A Nanobody Against a RidA Family Protein: Matching Side Chains to a Helical Surface

A helical surface that mixes greasy and charged residues sets a binder two tasks at once: it must cover the greasy patches, and it must give the charged groups suitable partners. The target here, a RidA family protein from Eubacteriales, poses this problem. Its site lies mostly on helices, where Ala38, Ala41, Leu44, Val80, Ala83 and Trp84 offer greasy surface, while Glu45, Glu48 and Glu49 bring negative charge and Lys37 brings positive charge.

All structures and binding outcomes described here are computed by a structure prediction model, not measured, and whether any of these designs really binds is unknown.

Target sequence: MAIRRFESNGRYSKVVEHNGILYISGQVCKDPSGDIKAQTAQTLERIEEALLKYGSDKEHMLSATVYIKDMALFKEMNSVYDAWVVKDNEPARACVEAKLASPSILVEISCIAAVK

The binder is a nanobody, a single antibody domain that makes contact mainly through three loops, CDR1, CDR2 and CDR3. Residues are numbered sequentially along each chain shown.

Starting binder sequence: QVQLVESGGGLVQAGGSLRLSCAASGSIFSIFSDGWYRQAPGKERELVAAILSSGSTYYADSVKGRFTISRDNAKNTVYLQMNSLKPEDTAVYYCNFFALTRERGSTVAGQYWGKGTPVTVSS

In the starting model, the binder's Phe32 in CDR1 packs on the target's Ala41, Gln42 and Glu45. In CDR2, Leu52 packs on Glu45 and Glu49, Ser53 hydrogen-bonds to Glu45, Ser54 and Ser56 hydrogen-bond to Glu49, and Tyr58 packs on the target's Leu52 and hydrogen-bonds to Lys116. In CDR3, Phe98 packs on Ala83 and Trp84, Leu100 on Ala38 and Ala41, Thr107 on Lys37, and Ala109 on Val80. This design is the first reference; each round tests swaps against the reference of the moment.

The first round puts arginine in place of Tyr58, tryptophan in place of Phe98 and leucine in place of Thr107. Together they are predicted to diminish binding greatly, so the reference stays. The model no longer settles on a reliable arrangement, so the new side chains cannot be assigned contacts. What is at stake is clear from the old ones: Tyr58 on the target's Leu52, Phe98 on Ala83 and Trp84, and Thr107 on Lys37. One plausible factor is that arginine brings positive charge close to the target's Lys116.

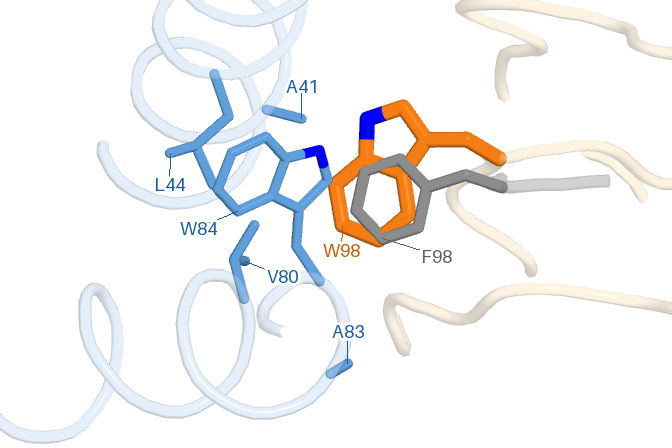
Tryptophan in place of the binder's Phe98, with the old side chain in gray, the new one in orange and target residues Ala41, Leu44, Val80, Ala83 and Trp84 in blue. These views use one predicted model apiece and draw its polar contacts as dashes; the text goes by what most predictions agree on, which may be fewer bonds.

Next come asparagine in place of Phe32, valine in place of Leu52 and isoleucine in place of Ser54. Predicted affinity decreases, and the reference is unchanged. Asparagine makes only slight contact where Phe32 packed on Ala41, Gln42 and Glu45. Valine now rests on Glu48 and Glu49, and isoleucine loses the hydrogen bond to Glu49. Ser53, though unaltered, loses its bonds to Glu45. A likely contribution is that isoleucine, having no polar group, cannot replace serine's hydrogen bond to a glutamate.

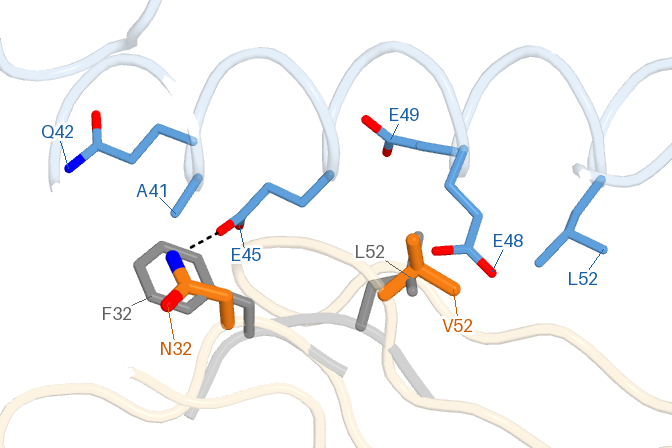
Valine in place of the binder's Leu52 and asparagine in place of Phe32, with target residues Ala41, Gln42, Glu45, Glu48, Glu49 and Leu52.

Another round places phenylalanine at Leu52 and threonine at Gln111. The result is a predicted gain, and this design becomes the reference. Phe52 packs on the target's Glu45, Glu48, Glu49 and Leu52, a wider footprint than the old leucine had, probably because its side chain is larger. Thr111 hydrogen-bonds through its side chain to the backbone of Ala83, which Gln111 only grazed. The binder's Leu47 also gains packing on the target's Leu52, while Phe98 gives up Ala83. The two swaps arrive together, so neither can claim the gain.

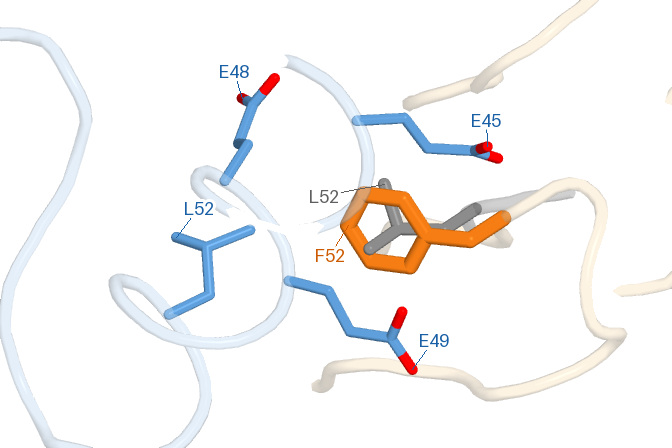
Phenylalanine in place of the binder's Leu52, with target residues Glu45, Glu48, Glu49 and Leu52.

Serine in place of Ala50, leucine in place of Phe98 and serine in place of Leu100 follow. The trio is predicted to diminish binding greatly, and the reference holds. Before the swaps, Phe98 packs on Ala41 and Trp84, and Leu100 on Ala38; afterwards, no dependable pose emerges. Serine is small and polar, so it probably makes a poor substitute for leucine against an alanine, though the round cannot separate the three effects.

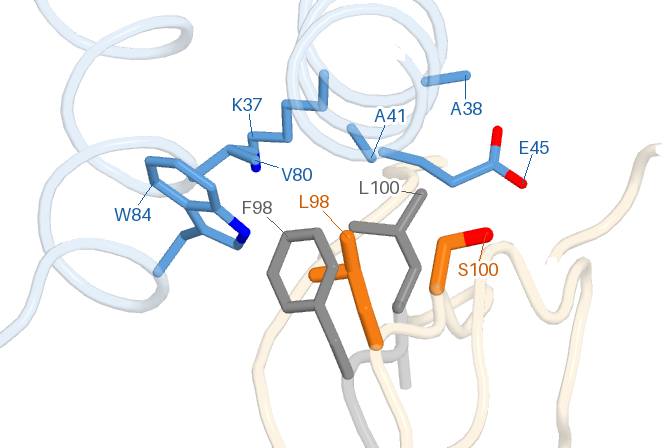
Leucine in place of the binder's Phe98 and serine in place of Leu100, with target residues Lys37, Ala38, Ala41, Glu45, Val80 and Trp84.

With histidine in place of Tyr58 and glutamate in place of Ser106, predicted affinity stays about level, and the pair is not carried forward. His58 keeps the packing on the target's Leu52. Glu106 forms a salt bridge with Lys37, where Ser106 had no steady contact. Opposite charges explain the new pairing, but here it brings no visible net benefit.

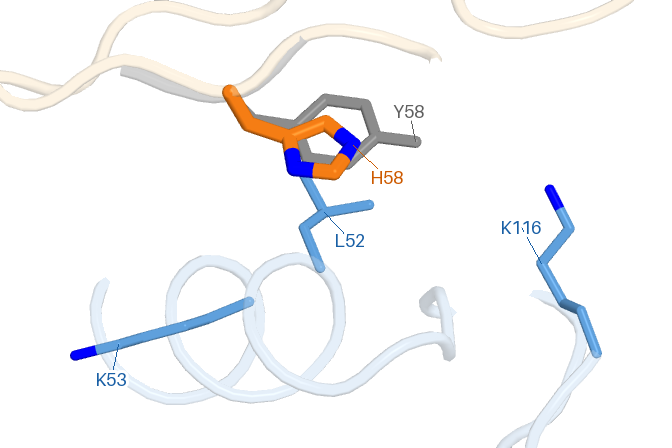
Histidine in place of the binder's Tyr58, with target residues Leu52, Lys53 and Lys116.

Aspartate now replaces Ser53, leucine replaces Ser56 and leucine replaces Ala109. A large predicted loss results, and the reference remains. Ser53 had hydrogen-bonded to Glu45 through both backbone and side chain, Ser56 had bonded to Glu49, and Ala109 had packed on Val80. The altered design has no trustworthy pose. Aspartate's negative charge beside Glu45 is a probable source of repulsion, but the other swaps may matter as much.

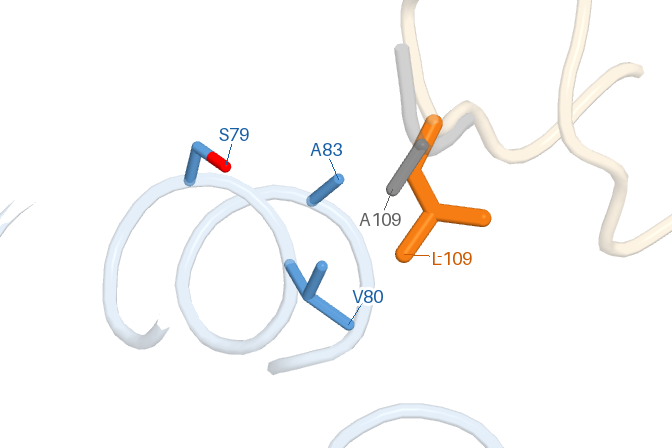
Leucine in place of the binder's Ala109, with target residues Ser79, Val80 and Ala83.

The following round combines lysine in place of Asp34, histidine in place of Tyr58 and valine in place of Glu103. It is predicted to boost binding, and all three swaps enter the reference. The contacts do not explain why: positions 34 and 103 touch nothing steadily before or after, and His58 packs on the target's Leu52 just as Tyr58 did.

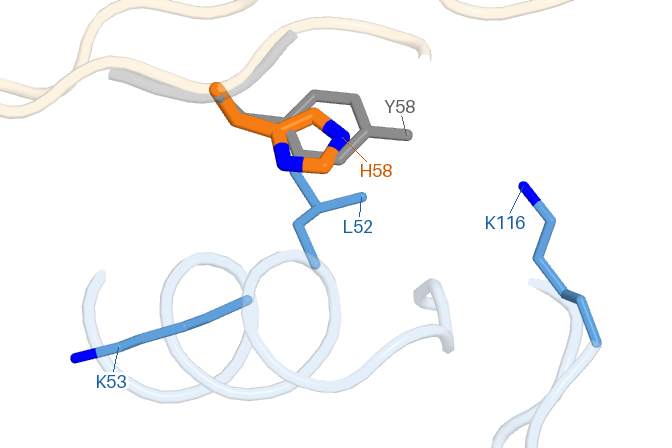
Histidine in place of the binder's Tyr58, with target residues Leu52, Lys53 and Lys116.

Lysine in place of Ser56 and glutamine in place of Leu100 make up the next pair. Binding is predicted to fall sharply, so the reference does not move. Lys56 only grazes Glu49, where Ser56 had a hydrogen bond, and Gln100 only grazes Lys37 and Ala38, where Leu100 had packed on Ala38. Phe32 loses Gln42 and Glu45, and Thr107 loses its packing on Lys37. Glutamine's polar end is probably a poor match for alanine.

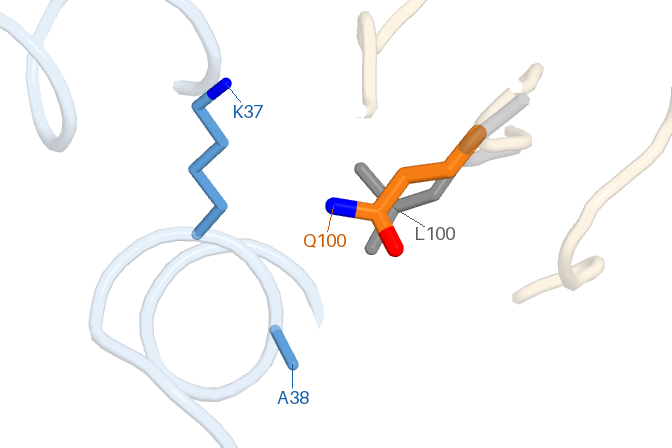
Glutamine in place of the binder's Leu100, with target residues Lys37 and Ala38.

Then leucine replaces Phe29, isoleucine replaces Ser33 and glutamate replaces Ser106. Predicted affinity increases, and this design is the new reference. Ile33 packs on Glu45 and Glu48, which Ser33 only brushed, plausibly because isoleucine is larger. Glu106 again pairs with Lys37, and His58 gains a side-chain hydrogen bond to the backbone of the target's Leu52. Leu29, like Phe29, has no steady contact. The gain belongs to the set, not to any one swap.

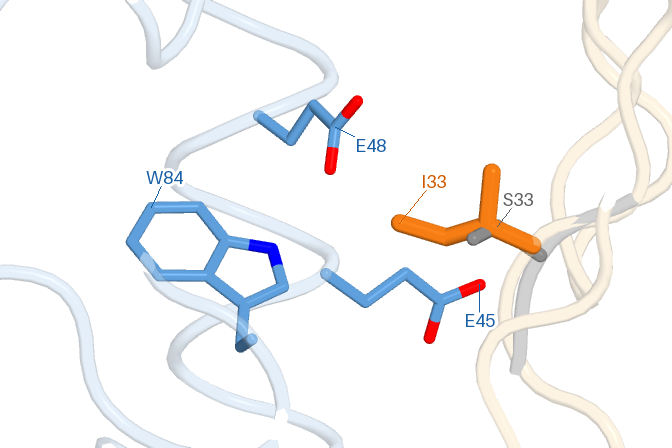
Isoleucine in place of the binder's Ser33, with target residues Glu45, Glu48 and Trp84.

A round with alanine in place of Phe32, asparagine in place of Ser53 and lysine in place of Phe98 brings a large predicted loss; the reference stands. Ala32 keeps only Glu45 of the three residues Phe32 had covered. Asn53 retains the bonds to Glu45 and adds packing, and Ser54 gains a bond to Glu49. Lys98 trades packing on Ala41, Leu44 and Trp84 for a salt bridge with Glu48, but sits near the like-charged Lys58. The new polar contacts apparently do not repay the lost greasy and aromatic ones.

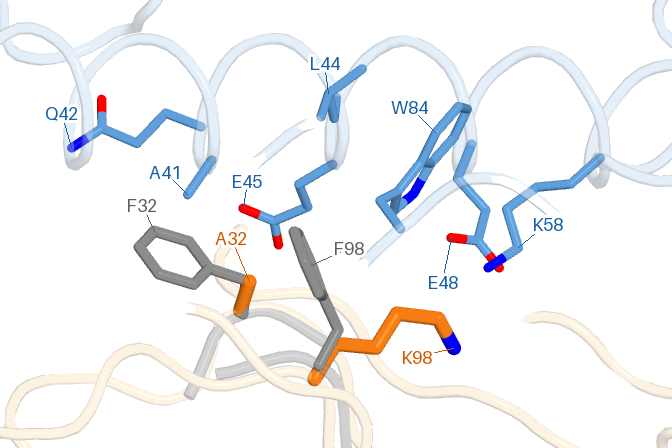
Lysine in place of the binder's Phe98 and alanine in place of Phe32, with target residues Ala41, Gln42, Leu44, Glu45, Glu48, Lys58 and Trp84.

Methionine in place of Lys34 and tyrosine in place of His58 leave predicted affinity essentially unchanged, and the reference is kept. Position 34 still has no steady contact. Tyr58 packs on the target's Leu52 but lacks histidine's bond to that residue's backbone, a bond that therefore seems to add little.

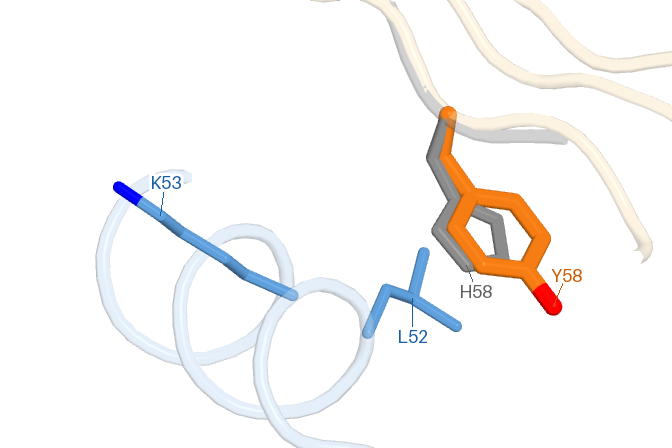
Tyrosine in place of the binder's His58, with target residues Leu52 and Lys53.

Isoleucine in place of Phe32, tyrosine in place of His58 and tryptophan in place of Phe98 are predicted to diminish binding, and the reference is retained. Ile32 packs on Ala41 and Glu45 but gives up Gln42. Trp98 keeps Ala41 and Trp84, exchanging Leu44 for Val80. Tyr58 again lacks the backbone bond. The smaller footprint of isoleucine may contribute, though tryptophan's bulk could matter too.

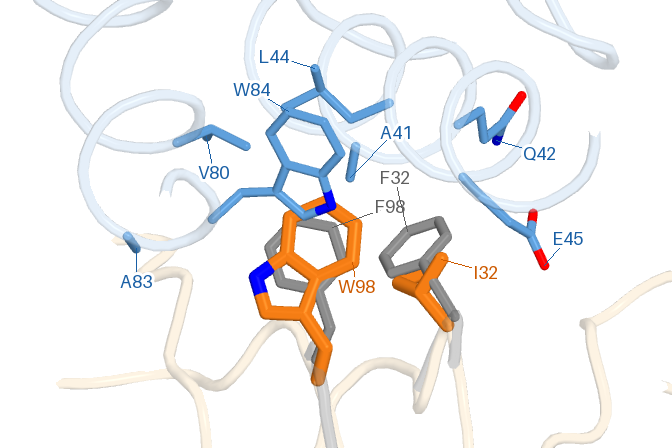
Tryptophan in place of the binder's Phe98 and isoleucine in place of Phe32, with target residues Ala41, Gln42, Leu44, Glu45, Val80, Ala83 and Trp84.

Glutamate in place of Ala50, histidine in place of Phe98 and isoleucine in place of Leu100 come next, with a large predicted loss and no change of reference. The whole pose shifts. Glu50 forms a salt bridge with Lys37, but His98 now packs on Lys37 instead of Ala41, Leu44 and Trp84, and Ile100 packs on Glu45 instead of Ala38 and Ala41. Glu106 loses its own pairing with Lys37. The new charge pair probably cannot make up for the greasy contacts left behind.

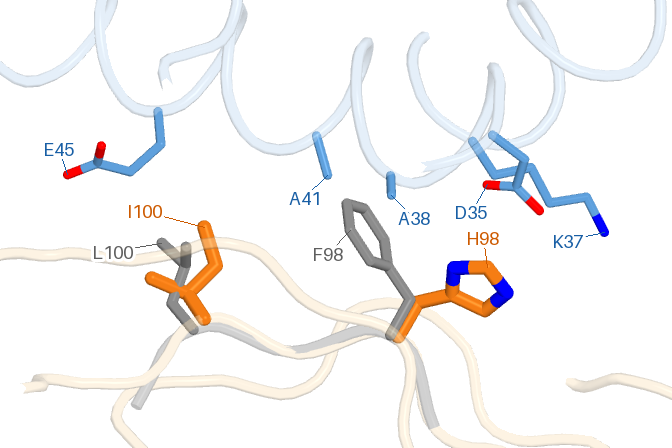
Histidine in place of the binder's Phe98 and isoleucine in place of Leu100, with the old binder laid onto the new pose and target residues Asp35, Lys37, Ala38, Ala41 and Glu45.

Arginine in place of Phe52, asparagine in place of Phe98 and leucine in place of Gly110 are also predicted to weaken binding greatly, leaving the reference as it was. Phe52 had packed on Glu45, Glu48 and Glu49, and Phe98 on Ala41, Leu44 and Trp84; the new model offers no reliable placement. Arginine's charge might be expected to suit the glutamates, but polar asparagine is probably a poor replacement for Phe98 on its greasy patch.

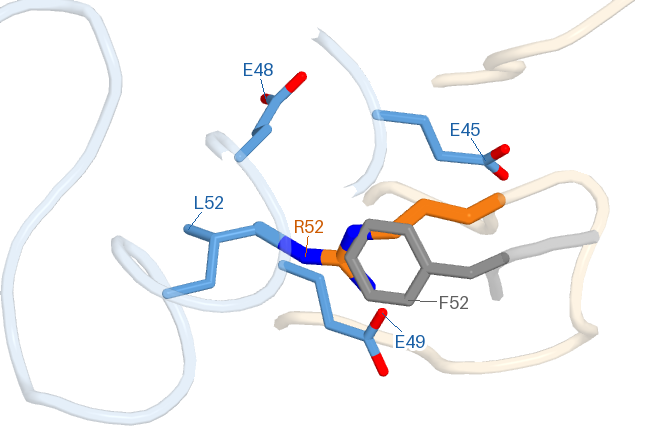
Arginine in place of the binder's Phe52, with target residues Glu45, Glu48, Glu49 and Leu52.

When valine replaces Ile33, serine replaces Glu106 and threonine replaces Gly110, predicted affinity decreases and the reference persists. Val33 packs on Glu45 but no longer on Glu48, Ser106 has no partner for Lys37, and Thr110 grazes Ala83 much as glycine did. Phe98 also loses Leu44. Loss of the opposite-charge pair is one reasonable contributor, not an isolated cause.

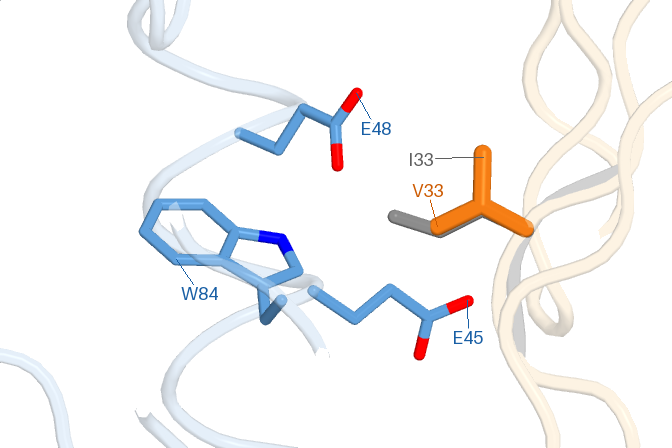
Valine in place of the binder's Ile33, with target residues Glu45, Glu48 and Trp84.

Leucine in place of Phe32 and valine in place of Ile33 give a predicted affinity about equal to the reference, which is not replaced. Leu32 still packs on Ala41, Gln42 and Glu45, and Val33 on Glu45 and Glu48. Both new side chains are greasy, which likely lets them preserve these contacts.

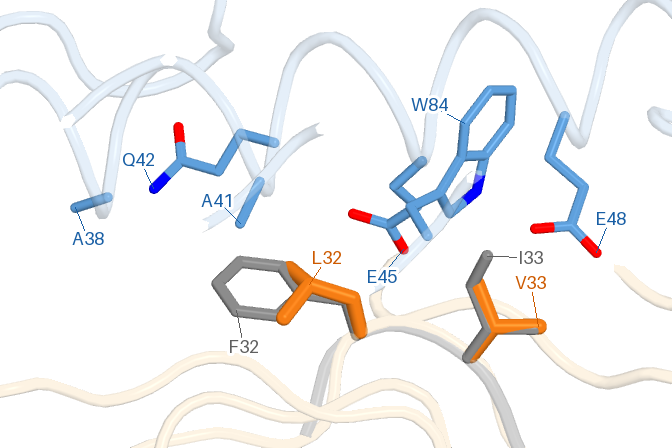
Leucine in place of the binder's Phe32 and valine in place of Ile33, with target residues Ala38, Ala41, Gln42, Glu45, Glu48 and Trp84.

The overall best is therefore the design that gained Leu29, Ile33 and Glu106, on top of Phe52, Thr111, Lys34, His58 and Val103 from earlier rounds. It shows a large predicted gain over the starting binder.

Final binder sequence: QVQLVESGGGLVQAGGSLRLSCAASGSILSIFIKGWYRQAPGKERELVAAIFSSGSTHYADSVKGRFTISRDNAKNTVYLQMNSLKPEDTAVYYCNFFALTRVRGETVAGTYWGKGTPVTVSS

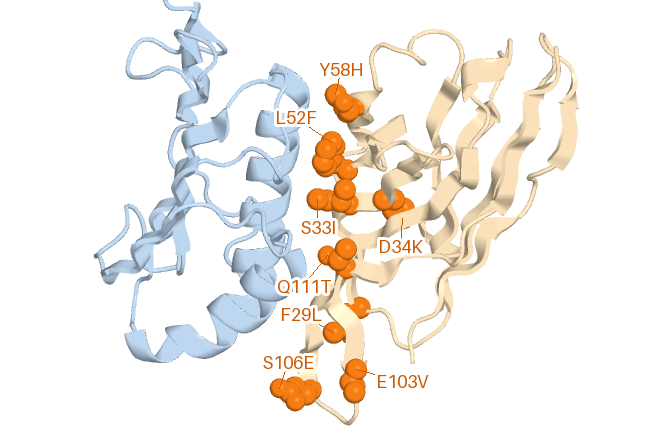
The whole final complex, with the target in pale blue, the binder in pale orange and the side chains that differ from the start as orange spheres.

What do the predictions favor against this target? Above all, they favor keeping greasy contacts on the helices. Phe98 covers Ala41, Leu44 and Trp84, and every round that replaces it, whether with tryptophan, leucine, lysine, histidine or asparagine, loses predicted affinity. Leu100 shows the same pattern beside Ala38 and Ala41: serine, glutamine and isoleucine all appear in losing rounds. Other swaps accompany each of these, so the evidence is consistent, not conclusive. Position 32 needs a greasy side chain broad enough to reach Ala41, Gln42 and Glu45; phenylalanine and leucine both manage this, while asparagine, alanine and isoleucine occur in losing designs.

Around the glutamates, the predictions favor phenylalanine at position 52, isoleucine or valine at 33, and the small hydrogen-bonding serines at 53 and 56. Aspartate at 53, and leucine or lysine at 56, are best avoided, with the caution that none was tested alone. Glutamate at 106 suits Lys37, though its benefit depends on the company it keeps, and Thr111 offers a bond to the backbone of Ala83. Position 58 tolerates histidine or tyrosine against the target's Leu52. The broader lesson is that a new salt bridge is a poor trade, in these models, for a lost greasy contact.